# Reading a minibinder interface on a bacterial acyl dehydratase

The target is an acyl dehydratase from Bradyrhizobium yuanmingense, or possibly one domain of it.

Target sequence: MAGYIDLKDYAARKGQAVGTSRWFEIDQKRINEFAEVTEDRQFIHVDPEEAAKTPFRGTIAHGFLTLSMLLPMAVDALPGINGRIMSVNYGFDKIRFVTPVPSGSKIRAHFKLVDVTPRSPMEFLTRSEVSVEIQGIEKPALIAEWLGIAHFAEPMEI

The starting design, a 72-residue helical minibinder: SKAEELLEEAKALAKELKELGIDVSEFEHVLERTEKKIEESGGDKKVLAKLVLALNRIKMFEQMILAQYRSQ

Computed backbone of the complex, before any changes:
């Protein structure tokens, strides 16, 4: 648990690593559930017998499953910010799916703060670089630049 | 005071959201800080007026989330 920090102190960490999440397991059950909810049931994700015959030598997570795990990883990795009442997932400037995540792998996210800029006195755009590590694999699962909007109860200064 | 009234209302909304399984930790944190600011205000009318605005804004977000949950 990362604790709480003032917005100005968080913004002063521009260009710095600001958190790393715990490990999250991406098991076959989670992959199968994601396949059902997204209707992406390609054999490479959900058929271990057939996937074992491919160069992947087993099933792999959907790239979008790995991307969807960013929120719980961010909640775990990043400090709370004093006075913030809500964070909105605003979008991405970049996403690259670099390395497939084998079923049963553990992943974690590394966050680096790019910038915090005001949109209004009570709303601030956060921009973070994200790298998702696969335990035991050198190249990341994905890299991204992630945009969030932080809403505050009172006017804030950075 | 009006600020104390709004604080209790915002706390009740946070409790309602929590009972629905929604993560309210940011609301709880900001409300704890606001409660301390009310206590430290010493009755200063300018400070309390700002806290009323903050509390109304907190309630607005709580009510928006509650409404979205119940419309599903």
């Amino acid at each position: 648990m990362a604790g709480y920090i003032d917005l100005k102190d968080y913004a002063a960490r521009k260009g710095q690593a600001v958190g790393t999440s715990r490990w999250f397991e991406i098991d076959q059950k989670r992959i199968n559930e994601f396949a059902e909810v997204t209707e992406d049931r390609q054999f490479i994700h959900v058929d271990p017998e057939e996937a074992a015959k491919t160069p992947f030598r087993g099933t792999i997570a959907h790239g979008f499953l790995t991307l969807s795990m960013l929120l719980p990883m961010a909640v775990d990795a990043l400090p709370g910010i004093n006075g913030r009442i809500m964070s909105v997932n605003y979008g991405f400037d970049k996403i690259r799916f670099v390395t497939p995540v084998p079923s049963g792998s553990k992943i974690r996210a590394h966050f680096k703060l790019v910038d915090v800029t005001p949109r209004s006195p009570m709303e601030f755009l956060t921009r973070s670089e994200v790298s998702v590590e696969i335990q035991g694999i050198e190249k990341p699962a994905l890299i991204a630049e992630w945009l969030g909007i932080a809403h505050f109860a009172e006017p804030m200064e950075i | 005071s009006k600020a104390e009234e709004l604080l209790e209302e915002a706390k009740a909304l946070a409790k309602e959201l929590k009972e629905l399984g929604i993560d309210v930790s940011e609301f709880e944190h900001v409300l704890e800080r606001t409660e301390k600011k009310i206590e430290e205000s010493g009755g200063d009318k300018k400070v309390l007026a700002k806290l009323v605005l903050a509390l109304n804004r907190i309630k607005m977000f709580e009510q928006m989330i509650l409404a979205q949950y119940r419309s599903q």

The site combines strand residues of the target, including I85, M86, H151 and F152, with loop residues such as Y4, N82, G83, R84, M122, A153 and E154. The binder faces it with helices 2 and 3. Below, Y4, D6 and all residues numbered above 80 are the target's; the others are the binder's.

Every structure and outcome here is computed, and none rests on measurement. Each mutant is made from, and compared with, the working design, meaning the best one so far.

## 1. V30T

What happens when V30, on helix 2, trades a methyl group for a hydroxyl?

Result: The mutant is predicted to bind more tightly. Threonine has valine's branched shape and keeps its contacts with target G83 and I85, while adding a hydrogen bond to the backbone of R84. That bond, gained without losing the packing, is the likely reason. V30T enters the working design.

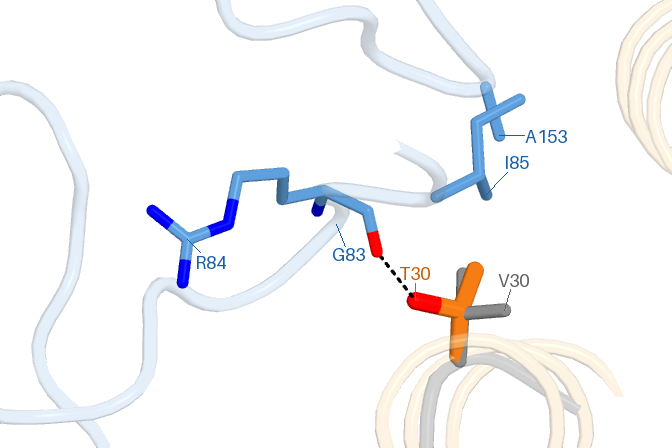
V30T beside target G83, R84, I85 and A153, with the old side chain gray, the new one orange and target residues blue. The close-ups each come from a single predicted structure, whose polar contacts are dashed; only those that persist from model to model count as bonds in the text.

## 2. F61Y

And if the hydroxyl goes onto the ring of F61, on helix 3?

Result: The mutation is predicted to be tolerated, with essentially no change. Tyrosine lies against target I85, M86 and H151 as phenylalanine does, and also hydrogen-bonds to H151. An extra bond need not pay, perhaps because both partners must give up water to form it. The working design keeps F61.

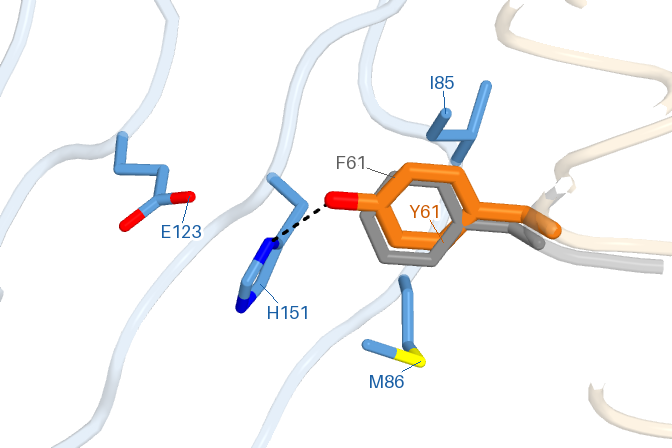
F61Y with target I85, M86, E123 and H151.

## 3. R33Q/I58T

How does the binder fare with glutamine at 33, on helix 2, and threonine at 58, on helix 3?

Result: The modelled interface deteriorates. Q33 keeps arginine's contact with target N82 and adds a hydrogen bond to it. However, where I58 rests on A153, the smaller T58 only grazes A153 and I85. Looser packing may contribute, but the two mutations cannot be judged separately here.

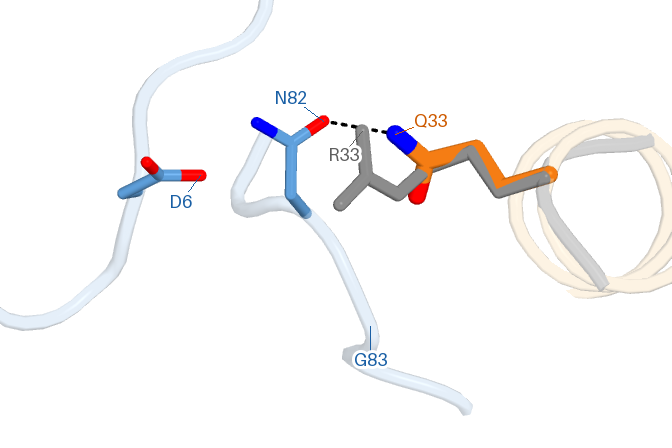
R33Q near target D6, N82 and G83.

## 4. F61L

What does leucine, hydrophobic but not aromatic, do at position 61?

Result: This mutant is predicted to bind much more weakly. Leucine still reaches target I85 but loses M86 and H151, and the binder's M64 also parts from M86. Hydrophobicity alone seems insufficient: spanning this patch probably takes the breadth of a ring.

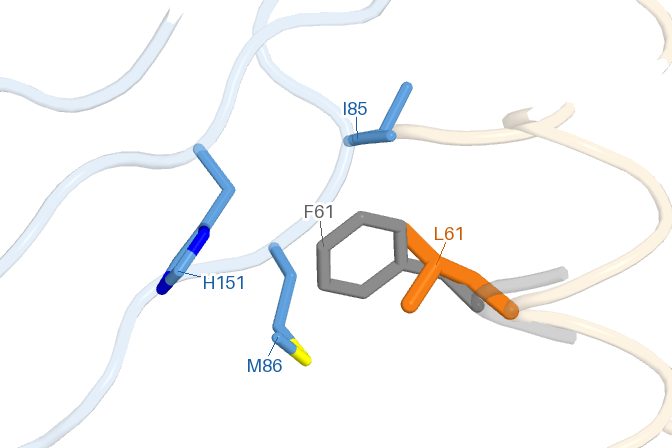
F61L against target I85, M86 and H151.

## 5. R57K/I58A

What follows from putting lysine and alanine at these adjacent helix 3 positions?

Result: The pair is predicted to be severely damaging. In the working design, R57 touches target M122 and A153 and hydrogen-bonds to the F152 backbone, while I58 also meets A153. Lysine keeps the charge but lacks the guanidinium group, and alanine removes bulk. The mutant cannot be placed reliably on the target, so which contacts fail is unknown.

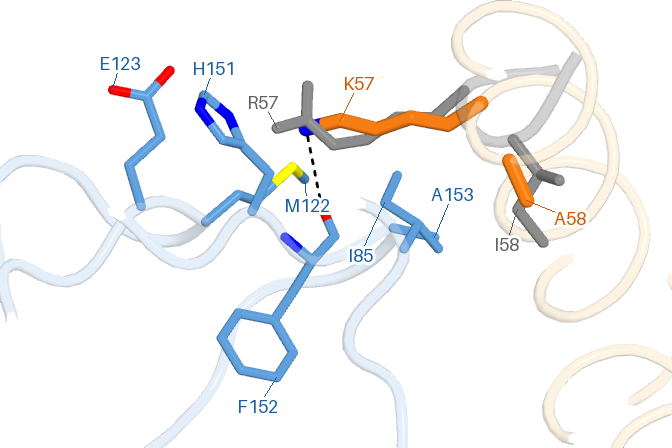
R57K/I58A with target I85, M122, E123, H151, F152 and A153.

## 6. T30D/K37E/A54I

Suppose helix 2 gains two acidic residues and helix 3 an isoleucine: what then?

Result: The predicted effect is strongly negative. No trustworthy complex emerges, leaving only the old contacts to reason from. D30 would bring a charge next to target I85, E37 would face the like-charged E154 that K37 pairs with, and I54 might crowd A153 and E154. Any of these could be responsible.

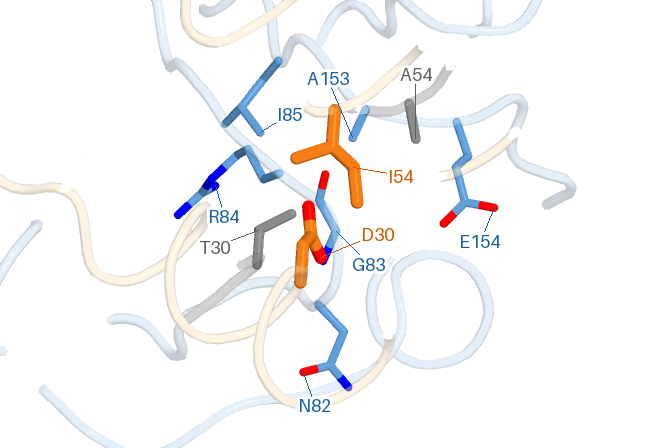
T30D and A54I, laid onto the working design's pose, with target N82, G83, R84, I85, A153 and E154.

## 7. F27D/R33L/M64V

What comes of aspartate and leucine on helix 2, together with valine on helix 3?

Result: The mutant is predicted to bind worse. D27 loses phenylalanine's contact with target I85, and the short V64 no longer holds M86. L33 still meets N82, and R57 picks up I85. The lost hydrophobic contacts offer a plausible explanation, though no mutation is tested alone.

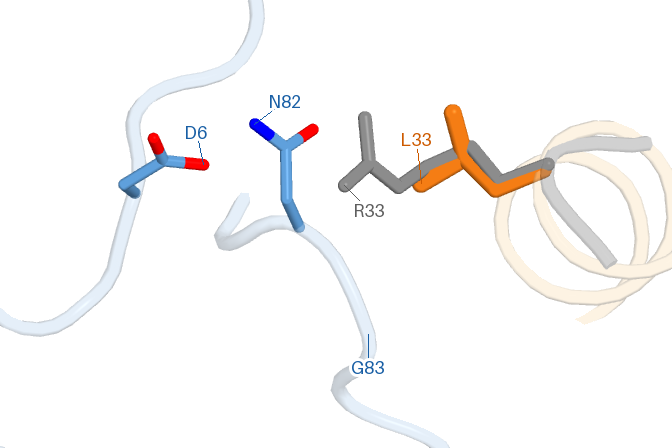
R33L near target D6, N82 and G83.

## 8. E26D/T34I

What is the effect of a shorter acid at 26 and an isoleucine at 34, both on helix 2?

Result: The modelled interface improves. D26 retains glutamate's packing and salt bridge with target R84, and adds a hydrogen bond to Y4 and a contact with I85. The binder's S25 backbone now bonds to Y4, and I58 reaches I85.

Position 34 has no lasting contact before or after. The visible gains therefore cluster around D26, but an indirect contribution from I34 remains possible. Both mutations join the working design.

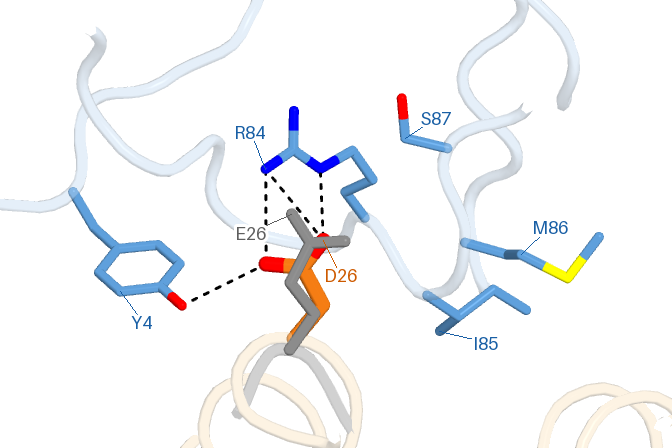
E26D with target Y4, R84, I85, M86 and S87.

## 9. H29N/A54L

How does asparagine at 29, on helix 2, combine with leucine at 54, on helix 3?

Result: Binding is predicted to be far weaker. Like histidine, N29 touches target Y4 and hydrogen-bonds to N82; like alanine, L54 meets A153 and E154. The only loss is between T30 and G83. Leucine might nudge the helices outward, but the contacts do not account for so large a drop.

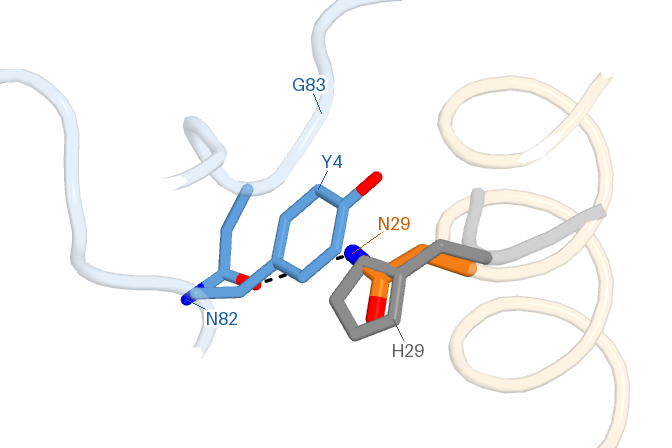
H29N beside target Y4, N82 and G83.

## 10. F27Y/K37D

What happens with tyrosine at 27 and aspartate at 37, both on helix 2?

Result: The modelled interface deteriorates sharply. Y27 stays against target I85 and gains a hydrogen bond to its backbone, but D37 loses the salt bridge to E154. Along the helix, S25 lets go of Y4, D26 of I85 and T30 of G83. Charge repulsion, the added hydroxyl or both may be shifting the helix.

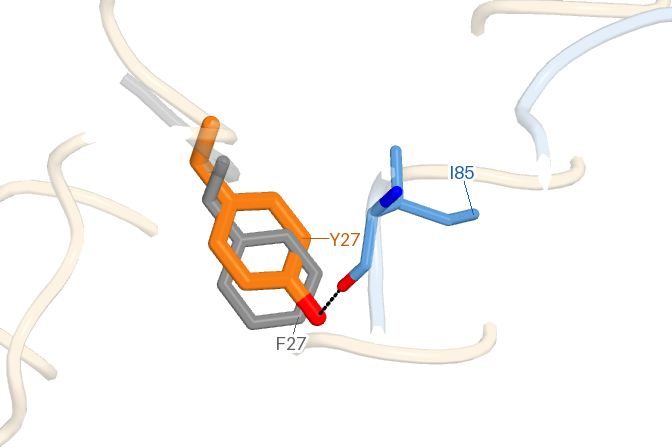
F27Y next to target I85.

## 11. R33E/R57S/I58V

What if two arginines become glutamate and serine, and I58 becomes valine?

Result: The combination is predicted to be highly damaging. E33 falls away from target N82. S57 keeps A153 but loses M122 and the bond to the F152 backbone, and V58 only brushes I85 and A153. Each side chain is smaller than before, so the cost is plausibly shared.

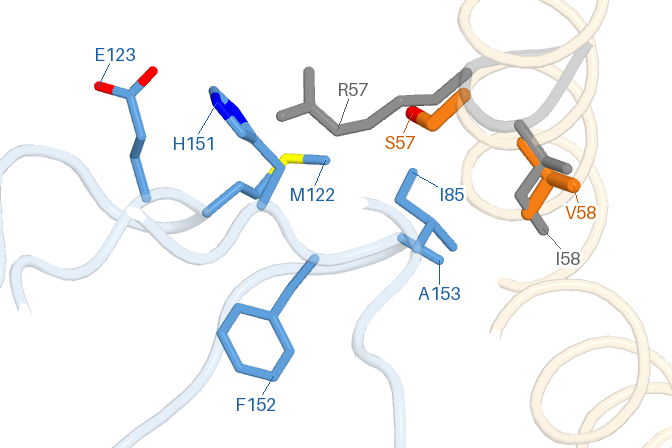
R57S and I58V with target I85, M122, E123, H151, F152 and A153.

## 12. K37R/I58T/F61Y

How does arginine at 37 fare alongside two mutations already seen, I58T and F61Y?

Result: Together they are predicted to be advantageous. R37 maintains the salt bridge with target E154, and Y61 keeps the ring's contacts while hydrogen-bonding to H151. T58 holds I85 but gives up A153, and D26 loses I85.

Earlier, F61Y was neutral alone and I58T belonged to a pair predicted to bind worse. Arginine may suit E154 better than lysine does, or the surroundings may alter what the other two contribute. All three pass into the working design, with no way to divide the credit.

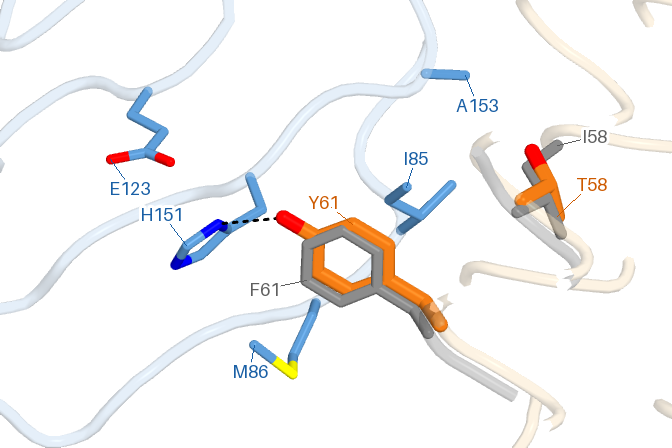
F61Y and I58T with target I85, M86, E123, H151 and A153.

## 13. Y61N

What happens if position 61 holds a small polar amide?

Result: The mutant is predicted to bind far worse. N61 touches only target I85, losing M86 and both the packing and the hydrogen bond with H151. D26 regains I85, evidently to little effect. Leucine and asparagine differ in polarity yet lose the same neighbours, which suggests that the ring is what both lack.

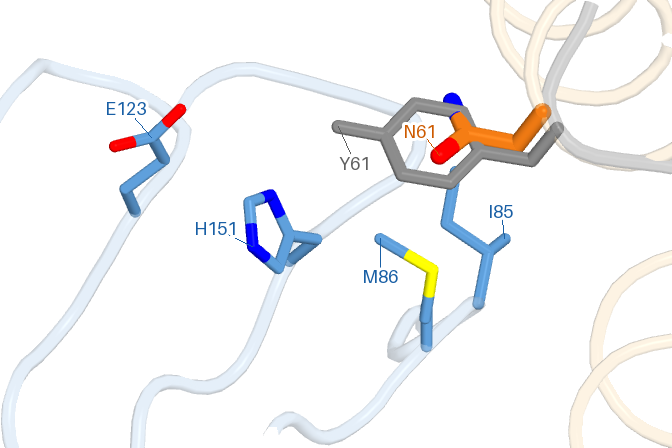
Y61N against target I85, M86, E123 and H151.

## 14. D26F/T30A/Y61R

How does the binder respond to phenylalanine at 26, alanine at 30 and arginine at 61?

Result: The predicted effect is negative and large. The mutant's position on the target is too uncertain to read contacts from. Chemically, F26 cannot form a salt bridge with target R84, A30 has no hydroxyl for the R84 backbone, and R61 brings a charge to I85 and M86. Their individual costs are unknown.

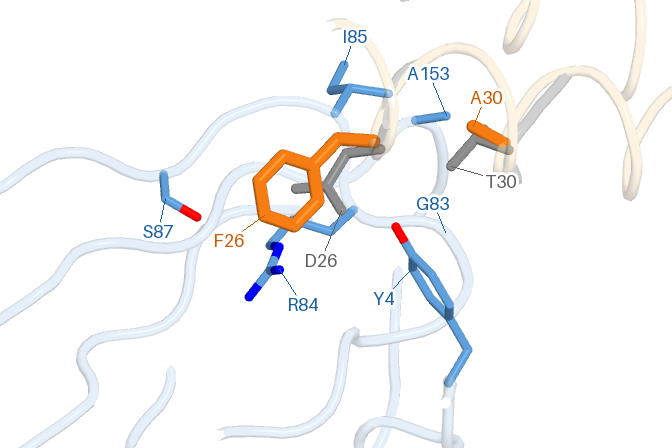
D26F and T30A, overlaid on the working design's pose, with target Y4, G83, R84, I85, S87 and A153.

## 15. R37K/A54H

What does a return to lysine at 37 do in the company of histidine at 54?

Result: Much weaker binding is predicted. H54 touches target A153 and E154 as alanine does, but K37 makes no persistent contact. Since lysine pairs with E154 in earlier designs, the bulkier histidine may be getting in its way, though this mutant cannot prove it.

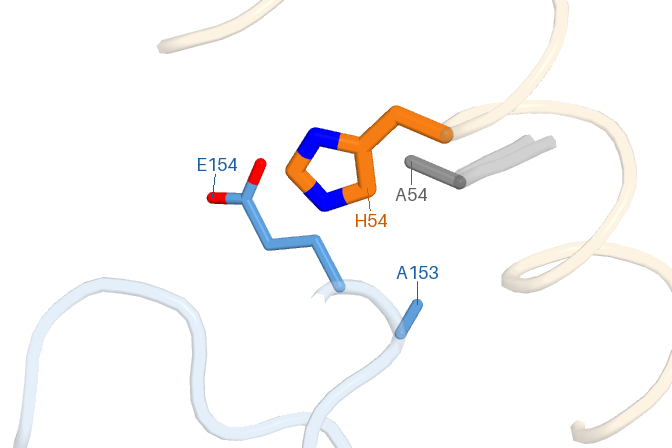
A54H beside target A153 and E154.

## 16. D26Q/R37S

What follows when two charged residues on helix 2 become neutral but stay polar?

Result: This mutant is predicted to bind far more weakly. It has no dependable modelled placement. In the working design, D26 pairs with target R84 and R37 with E154, and neither glutamine nor serine can form a salt bridge. Those charge pairs may help to anchor the helix.

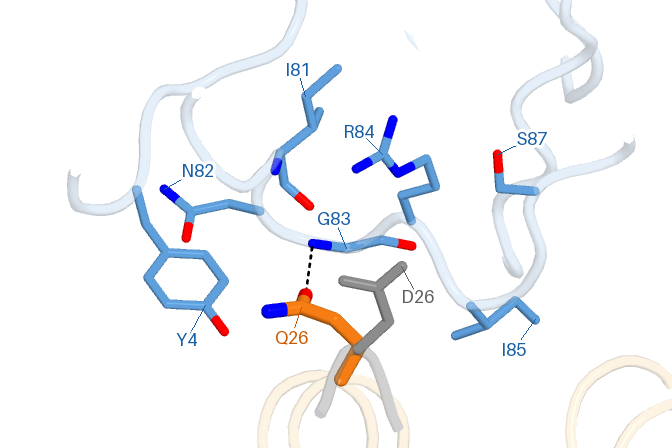
D26Q with target Y4, I81, N82, G83, R84, I85 and S87.

## 17. T30N/A54G

What about asparagine at 30 and glycine at 54?

Result: The modelled interface deteriorates greatly. N30 hydrogen-bonds to the backbones of both target G83 and R84 and still touches G83, but loses I85, as does T58. G54 leaves E154 and scarcely reaches A153; glycine also tends to destabilize helices. The added bond apparently cannot offset these losses.

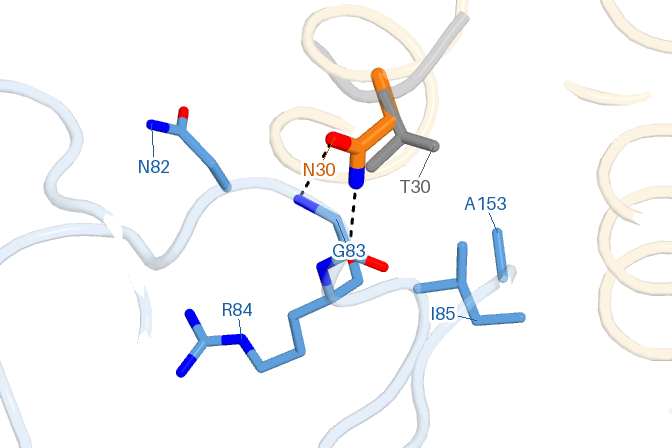
T30N with target N82, G83, R84, I85 and A153.

## 18. R37Y

How does tyrosine compare with arginine at 37?

Result: The mutation is predicted to be damaging. The salt bridge with target E154 gives way to a glancing contact, and A54 loses E154 too. With only one mutation involved, this is the clearest sign that position 37 benefits from a positive charge.

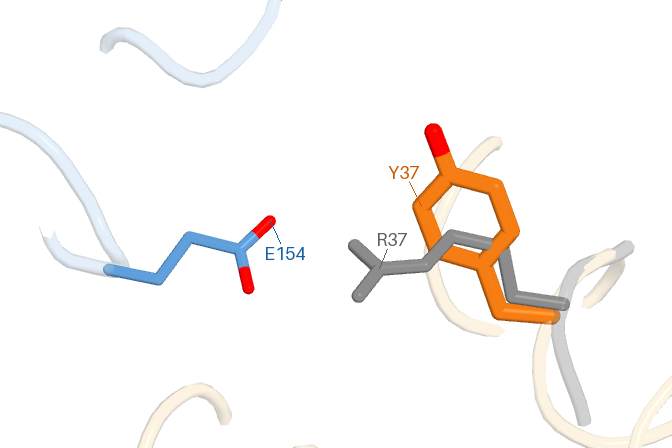
R37Y next to target E154.

## 19. R57E/Y61W

What happens on helix 3 with a reversed charge at 57 and a larger ring at 61?

Result: The mutant is predicted to bind worse. E57 still meets target M122 and A153 but loses the bond to the F152 backbone. W61 covers I85, M86 and H151 without tyrosine's hydrogen bond, while M64 loses M86 and D26 regains I85. Either mutation could carry the cost.

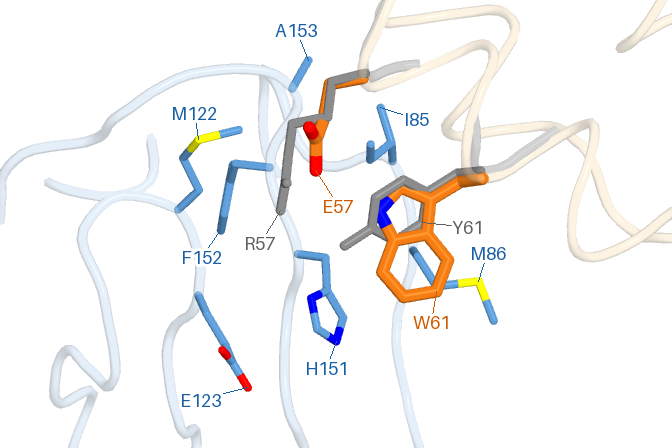
R57E/Y61W with target I85, M86, M122, E123, H151, F152 and A153.

## What this target wants from a binder

The best design overall is mutant 12, which carries E26D/V30T/T34I/K37R/I58T/F61Y. It is predicted to bind far more tightly than the starting design, and its interface is modelled with confidence.

Its sequence: SKAEELLEEAKALAKELKELGIDVSDFEHTLERIEKRIEESGGDKKVLAKLVLALNRTKMYEQMILAQYRSQ

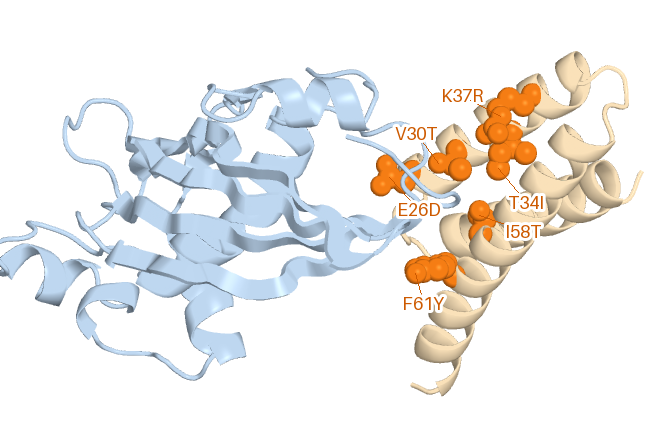
The whole final complex, with the target pale blue, the binder pale orange and side chains that differ from the start as orange spheres.

On helix 2, the predictions favor an acid at 26, as aspartate, facing target R84 and Y4, and a base at 37, as arginine, facing E154. Between them, threonine at 30 combines packing against I85 with a bond to the R84 backbone. F27 adds contact with I85, while H29 and R33 attend to N82.

On helix 3, they favor phenylalanine or tyrosine at 61, spanning target I85, M86 and H151, with M64 also reaching M86. Arginine at 57 supplies length and a bond to the F152 backbone, and position 58 accepts isoleucine or threonine. Alanine appears to suit 54: every mutant with a larger or smaller residue there fares far worse in prediction, although each has other mutations too.

The predictions argue against small non-aromatic residues at 61, against neutralizing or reversing the charge pairs, and against giving up hydrophobic contact with I85 and M86. They favor new hydrogen bonds that leave the surrounding packing intact.